# Mutations in a minibinder against maltose O-acetyltransferase

The target is bacterial maltose O-acetyltransferase.

Target sequence: MNNATEPSEIRNLLSQITATEIDESVAVFTPLYINYGKHTKIGKNVFINFDCVFLDFGGITIEDNVLIAPKVSLLTEGHPIEPENRHALIPKPIHIKKNAWIGAGATILQGVTIGENAVVASGAVVSKDVPDNTVVGGIPAKIIKTI

Starting binder sequence: SSEEEEEELEEEFERRLQEAKAAVEDELEAAADDDDDGDGELSEETVEELRRIAQDAFRDAEIMFRAALRHGRGERIFRELFAALRDMLRRILG

Backbone model:
């Protein structure tokens, strides 16, 4: 996928990686790094810009009209804090609801739902659900404004 | 002709981007009204956070548009990106 330059070829390879149909309205700009692929679902009119990372063992759902800016990390995987258990994997799903805008360099942690029409500011680290119609930013991300 | 179409699209993108930047500054100035005792106004801290979010969104939109041009999808991405940007800015600025 990351060596392909034609949009239709990129979508076709992404369809094989995710084992789903990828709508022709989806724009994916490589490189895109997906560690598994088959737990990722992508809606219509989704933009995914370059240098994004999807660790998708816990499940990634991206609904329609979501815009994902460059260098966004969707990390459904974590490890226990205790050193004796650190090798274990803790997967929890990420769900990005329709029309959300995920700013460049943002990190979305496992188990987070990004609400409809939400805006995640560039560089934010989101560790808690974002309500519908809400702007969040910072590290850790906090509510800036309700839309 | 393809090169001319791409150049025209870049010029239109830049023009609309500058218009959107100017409109955002007008909205932020209106939101920072000092005359009232808090009725309908946002704190200066919140205004500055929203300004930075808008500026980052403009940068992100420009990056996405230029990537789309390299992949021959510039015209569709232009239309959809500006619609999304306008809607997002309208929502965060009120």

All structures and effects on binding described here are computed, and none is measured.

## Round 1: Arg59 to Ile

Arg59, in the binder's second helix, grazes target Ala104 and Ser122. Replacing it with Ile is predicted to be damaging. The variant has no reliable pose, so the cause is uncertain, but a branched hydrocarbon may suit this partly polar edge poorly.

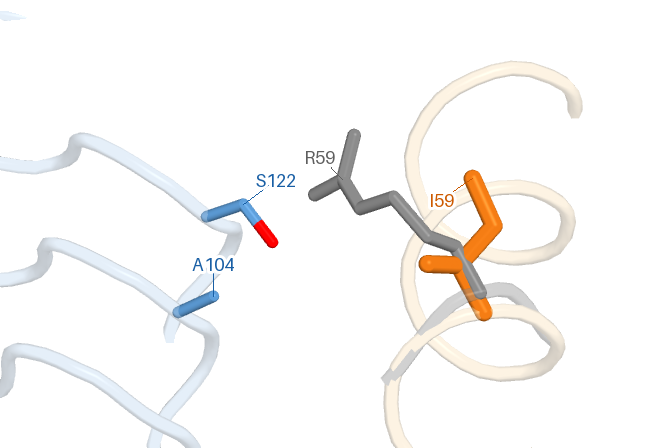
Arg59 to Ile beside target Ala104 and Ser122, with the old side chain gray, the new one orange and target residues blue. Each close-up shows one of several predicted models, with close polar atoms joined by dashes; some don't hold up in repeat predictions, and the text doesn't count them.

## Round 2: Ala84 to Phe

In the binder's third helix, Ala84 lies in light contact with target Leu67 and Trp101. Phe here is predicted to be damaging. No dependable complex emerges; the rigid ring may not fit the available space.

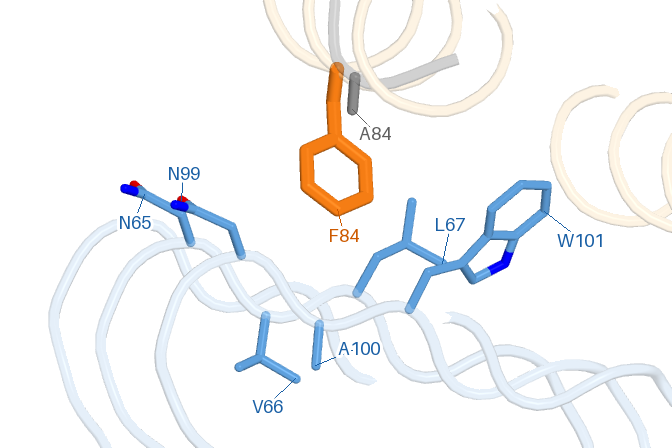
Ala84 to Phe, with target Asn65, Leu67 and Trp101.

## Round 3: Arg73 to Gln

Arg73, early in the binder's third helix, rests against target Pro7 and Ala27, close to the like charge of target Arg11. The mutation to Gln is predicted to be strongly advantageous and is carried forward.

Gln73 keeps the Pro7 contact and is uncharged, so relief of repulsion is a likely reason, although binder Arg76 now approaches Arg11. Elsewhere, binder Leu42 reaches target Lys145, and binder Arg91 hydrogen-bonds to the backbone of target Asn99.

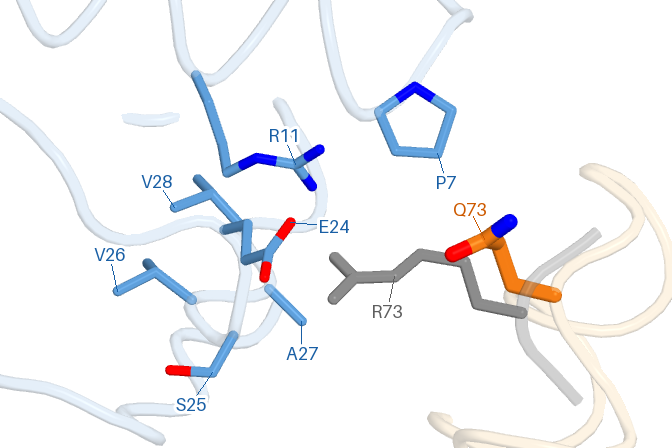
Arg73 to Gln, with target Pro7, Arg11 and Ala27.

## Round 4: Asp56 to Gly and Met88 to Ala

Binder Asp56 hydrogen-bonds to target Ser122, while Met88, in the third helix, lies against target Trp101 and Val119. Shortening both is predicted to be severely damaging. The binder cannot be placed with confidence. Lost hydrogen bonding, lost hydrophobic packing and glycine's tendency to loosen helices could each contribute.

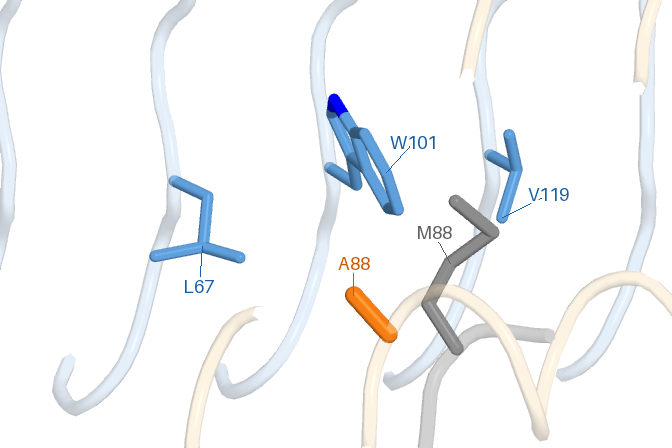
Met88 to Ala, with target Leu67, Trp101 and Val119.

## Round 5: Asp56 to Gln and Ala68 to Val

This round pairs a mutation of Asp56, the partner of target Ser122, with one of Ala68, which meets target Phe29 from the second helix. The combination is predicted to be highly damaging, and its pose is uncertain. Gln may be too long for the hydrogen bond, or Val too bulky beside the ring; neither is tested alone.

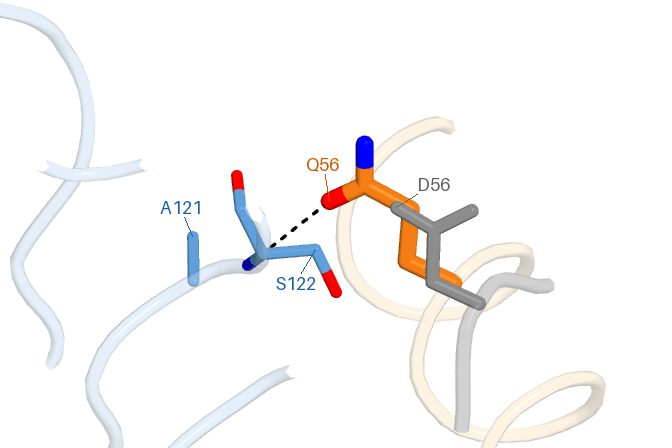
Asp56 to Gln, with target Ala121 and Ser122.

## Round 6: Asp60 to Asn

Asp60, midway along the binder's second helix, sits against target Ala69 and Pro70. Despite its similar shape, Asn is predicted to be very damaging and yields no trustworthy pose. Asp60 hydrogen-bonds to the backbone of target Ala104 in the starting model, so this loop may prefer a charged acceptor to a neutral amide.

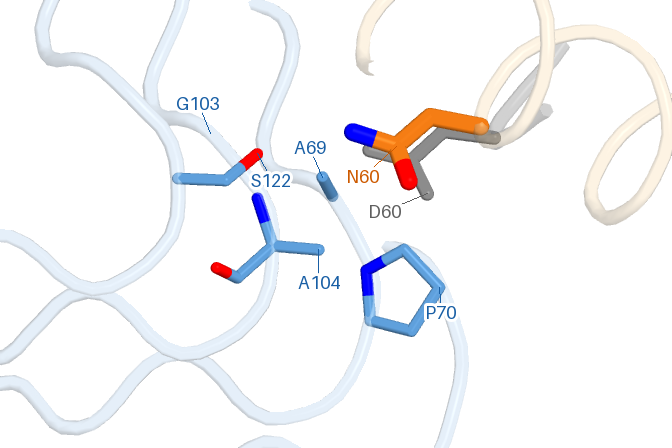
Asp60 to Asn, with target Ala69, Pro70 and Ala104.

## Round 7: Met64 to Phe and Ala67 to Phe

Both positions lie in the binder's second helix. Met64 contacts target Phe29, Phe47, Asn49 and Leu67, and Ala67 contacts Phe29. Introducing both rings is predicted to be heavily damaging.

Phe64 adds target Ile48 and Phe67 adds Phe50, but binder Ala68 loses target Phe29 and Asp60 loses Pro70. Neighboring rings may crowd the patch and displace the helix, outweighing the new contacts.

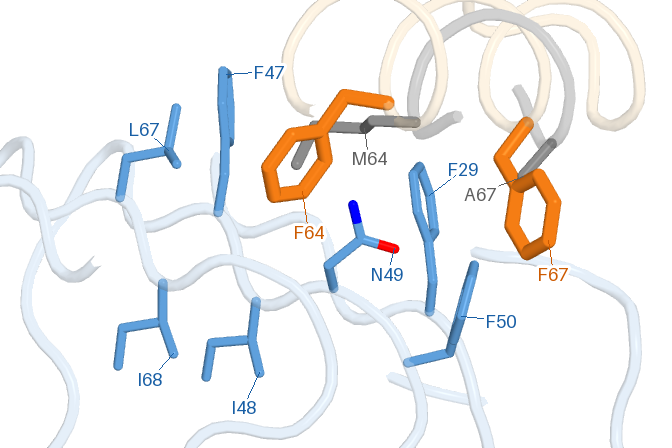
Met64 to Phe and Ala67 to Phe, with target Phe29, Phe47, Ile48 and Phe50.

## Round 8: Arg52 to Lys

Binder Arg52, in the second helix, only brushes target Ser122. Lys is predicted to be tolerated, with no clear change, and is not kept. It makes no lasting target contact, suggesting a peripheral position where either positive side chain serves.

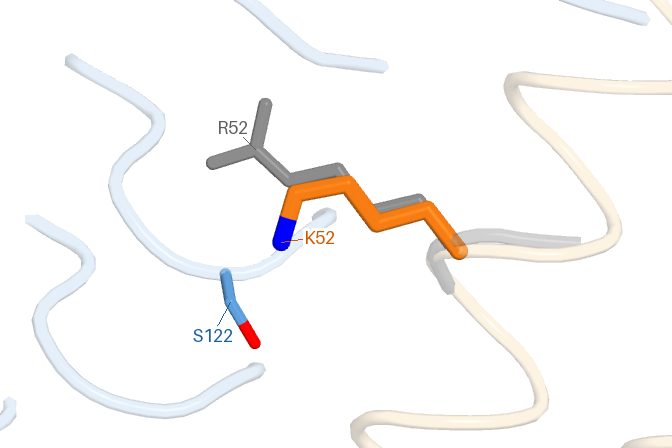
Arg52 to Lys, with target Ser122.

## Round 9: Ile53 to Glu

The neighboring binder residue, Ile53, packs against target Ala121. A mutation to Glu is predicted to be severely damaging. No convincing pose is found, plausibly because burying a charge against this nonpolar surface is costly.

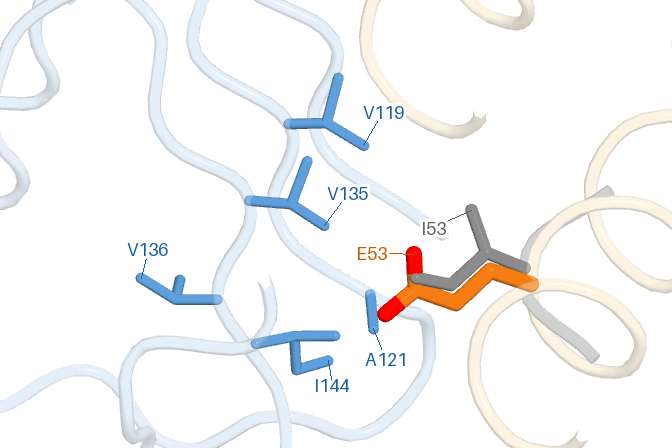
Ile53 to Glu, with the variant overlaid on the earlier design's pose beside target Val119, Ala121 and Val135.

## Round 10: Ala84 to Met

In the best design so far, Ala84 makes only glancing contact with target Trp101. Met is predicted to be advantageous and joins Gln73 in the design.

Met84 reaches target Asn45, Phe47, Asn65 and Leu67. Binder Leu50 also gains target Lys145, while Asp60 loses Pro70. A flexible chain probably fills space that Ala leaves empty and Phe fits poorly, although Phe was tried before Gln73 was present.

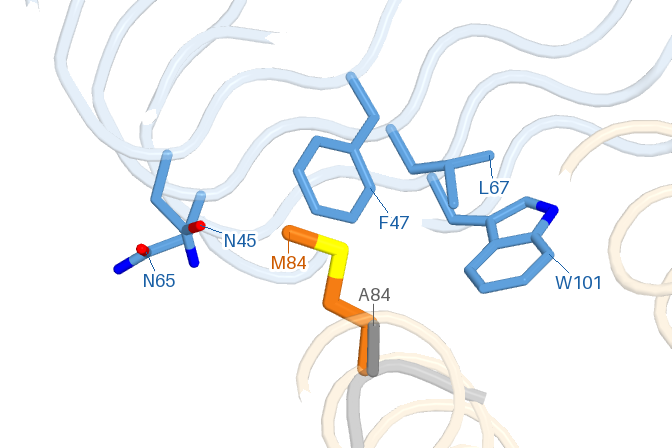
Ala84 to Met, with target Asn45, Phe47, Asn65 and Leu67.

## Round 11: Glu49 to Met and Gln73 to Trp

Glu49, in the binder's second helix, touches target Ile144, and Gln73 touches target Pro7. Together, these mutations are predicted to be damaging.

Met49 retains Ile144, and Trp73 extends to target Ala27 and Phe29. However, binder Asp60 loses its hydrogen bond to the target Ala104 backbone, and Met84 loses target Asn45. The large ring may shift the binder, but Met49 could share responsibility.

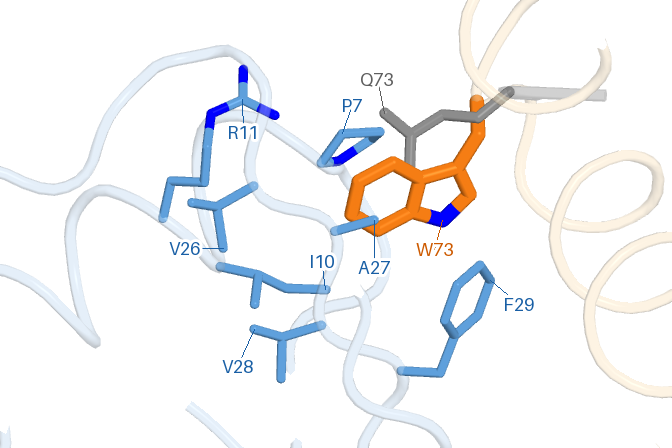
Gln73 to Trp, with target Pro7, Ala27 and Phe29.

## Round 12: Leu81 to Lys

Leu81, in the binder's third helix, skims target Phe47 and Leu67. Lys is predicted to be highly damaging, leaving the binder's placement unresolved. So light a contact hardly explains the loss; a charge may disturb this hydrophobic patch or the binder's own core.

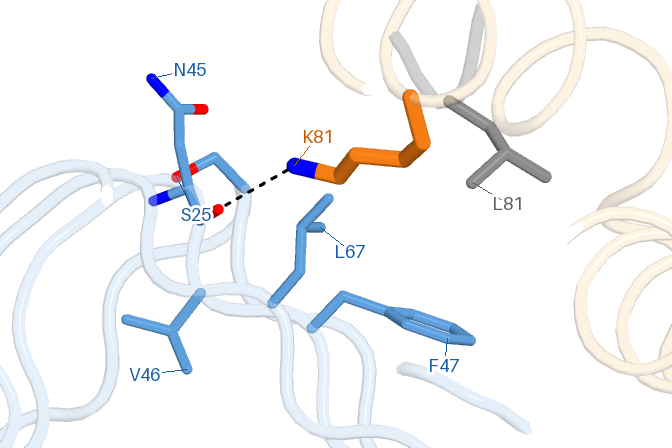
Leu81 to Lys, with target Phe47 and Leu67.

## Round 13: Ile63 to Thr and Arg91 to Val

Ile63, in the binder's second helix, contacts target Phe50 and Pro70. Arg91, late in the third, lies against target Asn117 and Ile147 and hydrogen-bonds to the backbones of Asn99 and Asn117. The pair of mutations is predicted to be advantageous, and both are retained.

Thr63 keeps Phe50 and forms a backbone hydrogen bond with target Asn49. Val91 gives up the arginine's hydrogen bonds but adds target Val119 and Asn133. Binder Leu93 gains a backbone hydrogen bond with target Lys145 and Leu50 reaches Ile144, while Ile92 loses Val119 and Val135. Smaller side chains may let the helices settle better, though neither mutation can be credited alone.

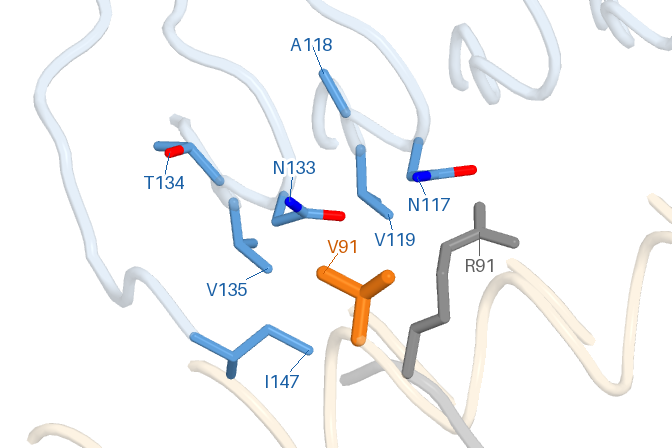
Arg91 to Val, with target Asn117, Val119, Asn133 and Ile147.

## Round 14: Ala67 to Gln

Binder Ala67 rests on target Phe29. Gln is predicted to be tolerated, without clear benefit, so Ala stays. Gln67 also reaches target Phe50, while binder Val91 loses target Asn117. The position appears to have room for a flexible side chain but to gain little from it.

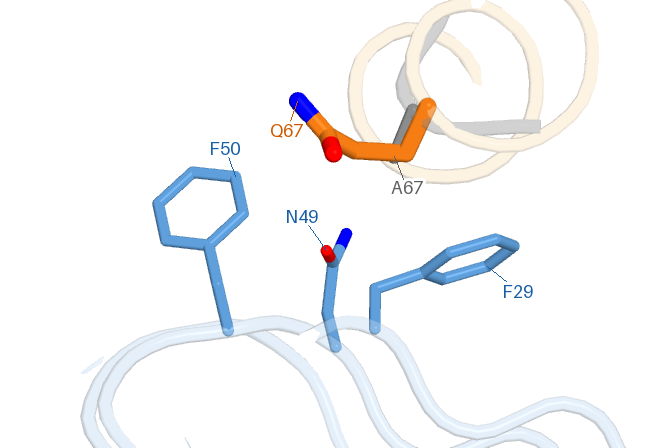
Ala67 to Gln, with target Phe29, Asn49 and Phe50.

## Round 15: Met64 to Phe and Glu80 to Thr

Binder Met64 contacts target Phe29, Phe47, Asn49 and Leu67. Glu80, in the third helix, touches Phe47 and hydrogen-bonds to target Asn45. Mutating both is predicted to be tolerated, and the best design so far is unchanged.

Phe64 trades Leu67 for target Ala27, and Thr80 keeps only Phe47. Gains and losses may cancel. Phe64 can apparently be accommodated here, hinting that the damage in round 7 involves Phe67 or the pairing of rings.

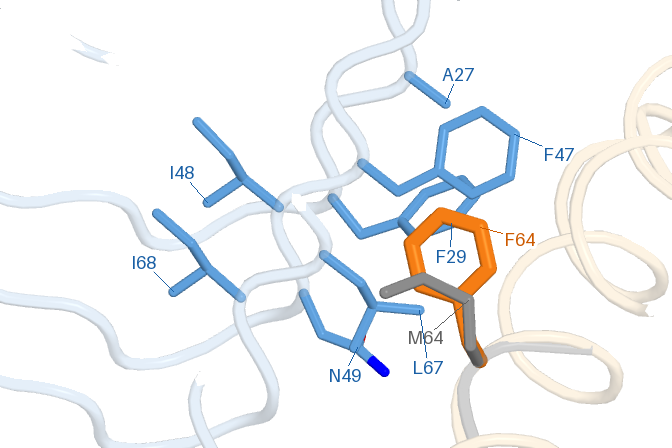
Met64 to Phe, with target Ala27, Phe29, Phe47 and Leu67.

## Round 16: Glu75 to Ala and Gly94 to Ser

Glu75, in the binder's third helix, has no persistent target contact, and the terminal Gly94 grazes target Lys145 and Ile147. These mutations are predicted to be tolerated, with no net effect, and are not adopted.

Ala75 stays clear of the target. Ser94 touches Ile147 and forms a backbone hydrogen bond with Lys145, but binder Leu93 loses its own, probably making an even exchange.

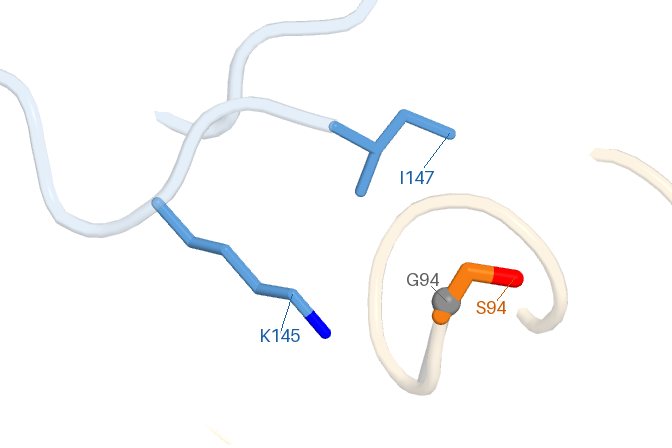
Gly94 to Ser, with target Lys145 and Ile147.

## The final design

The best design overall comes from round 13 and carries Ile63 to Thr, Arg73 to Gln, Ala84 to Met and Arg91 to Val. It is predicted to be far better than the start, with a confidently modelled interface.

Final binder sequence: SSEEEEEELEEEFERRLQEAKAAVEDELEAAADDDDDGDGELSEETVEELRRIAQDAFRDAETMFRAALRHGQGERIFRELFAMLRDMLRVILG

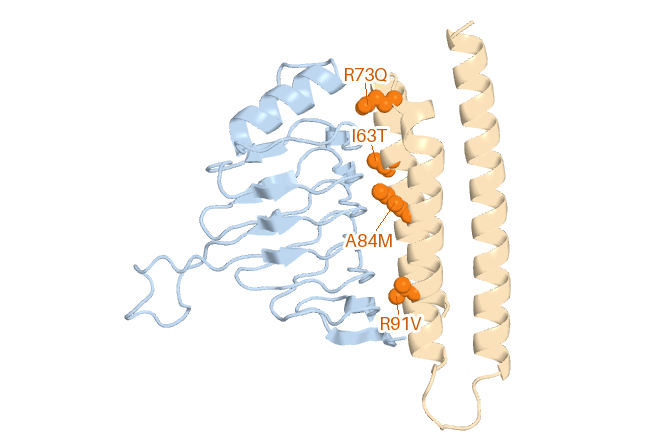
The final complex, with the target pale blue, the binder pale orange and side chains that differ from the start as orange spheres.

## What the target wants from a binder

The predictions favor hydrophobic side chains along the binder's second and third helices: Ile53 against target Ala121 and Val135, Met64 and Met84 around target Phe47 and Leu67, and Met88 against target Trp101 and Val119. Position 84 does best with flexible Met, while Ala suffices at 67 and 68 beside target Phe29.

Among polar positions, the models favor neutral Gln73 near target Arg11 and Asp60 beside the target Ala104 backbone. Asp56 near target Ser122 also seems worth keeping, though it, like Met88, is only mutated in pairs. Compact Thr63 and Val91 are favored together, and positions 52, 75 and 94 appear permissive.

The predictions argue against charges at 53 and 81, Ile at 59, Asn at 60, Arg at 73, Phe at 84 and paired rings at 64 and 67. Extra bulk seems to help only where it fills space without displacing the rest of the interface.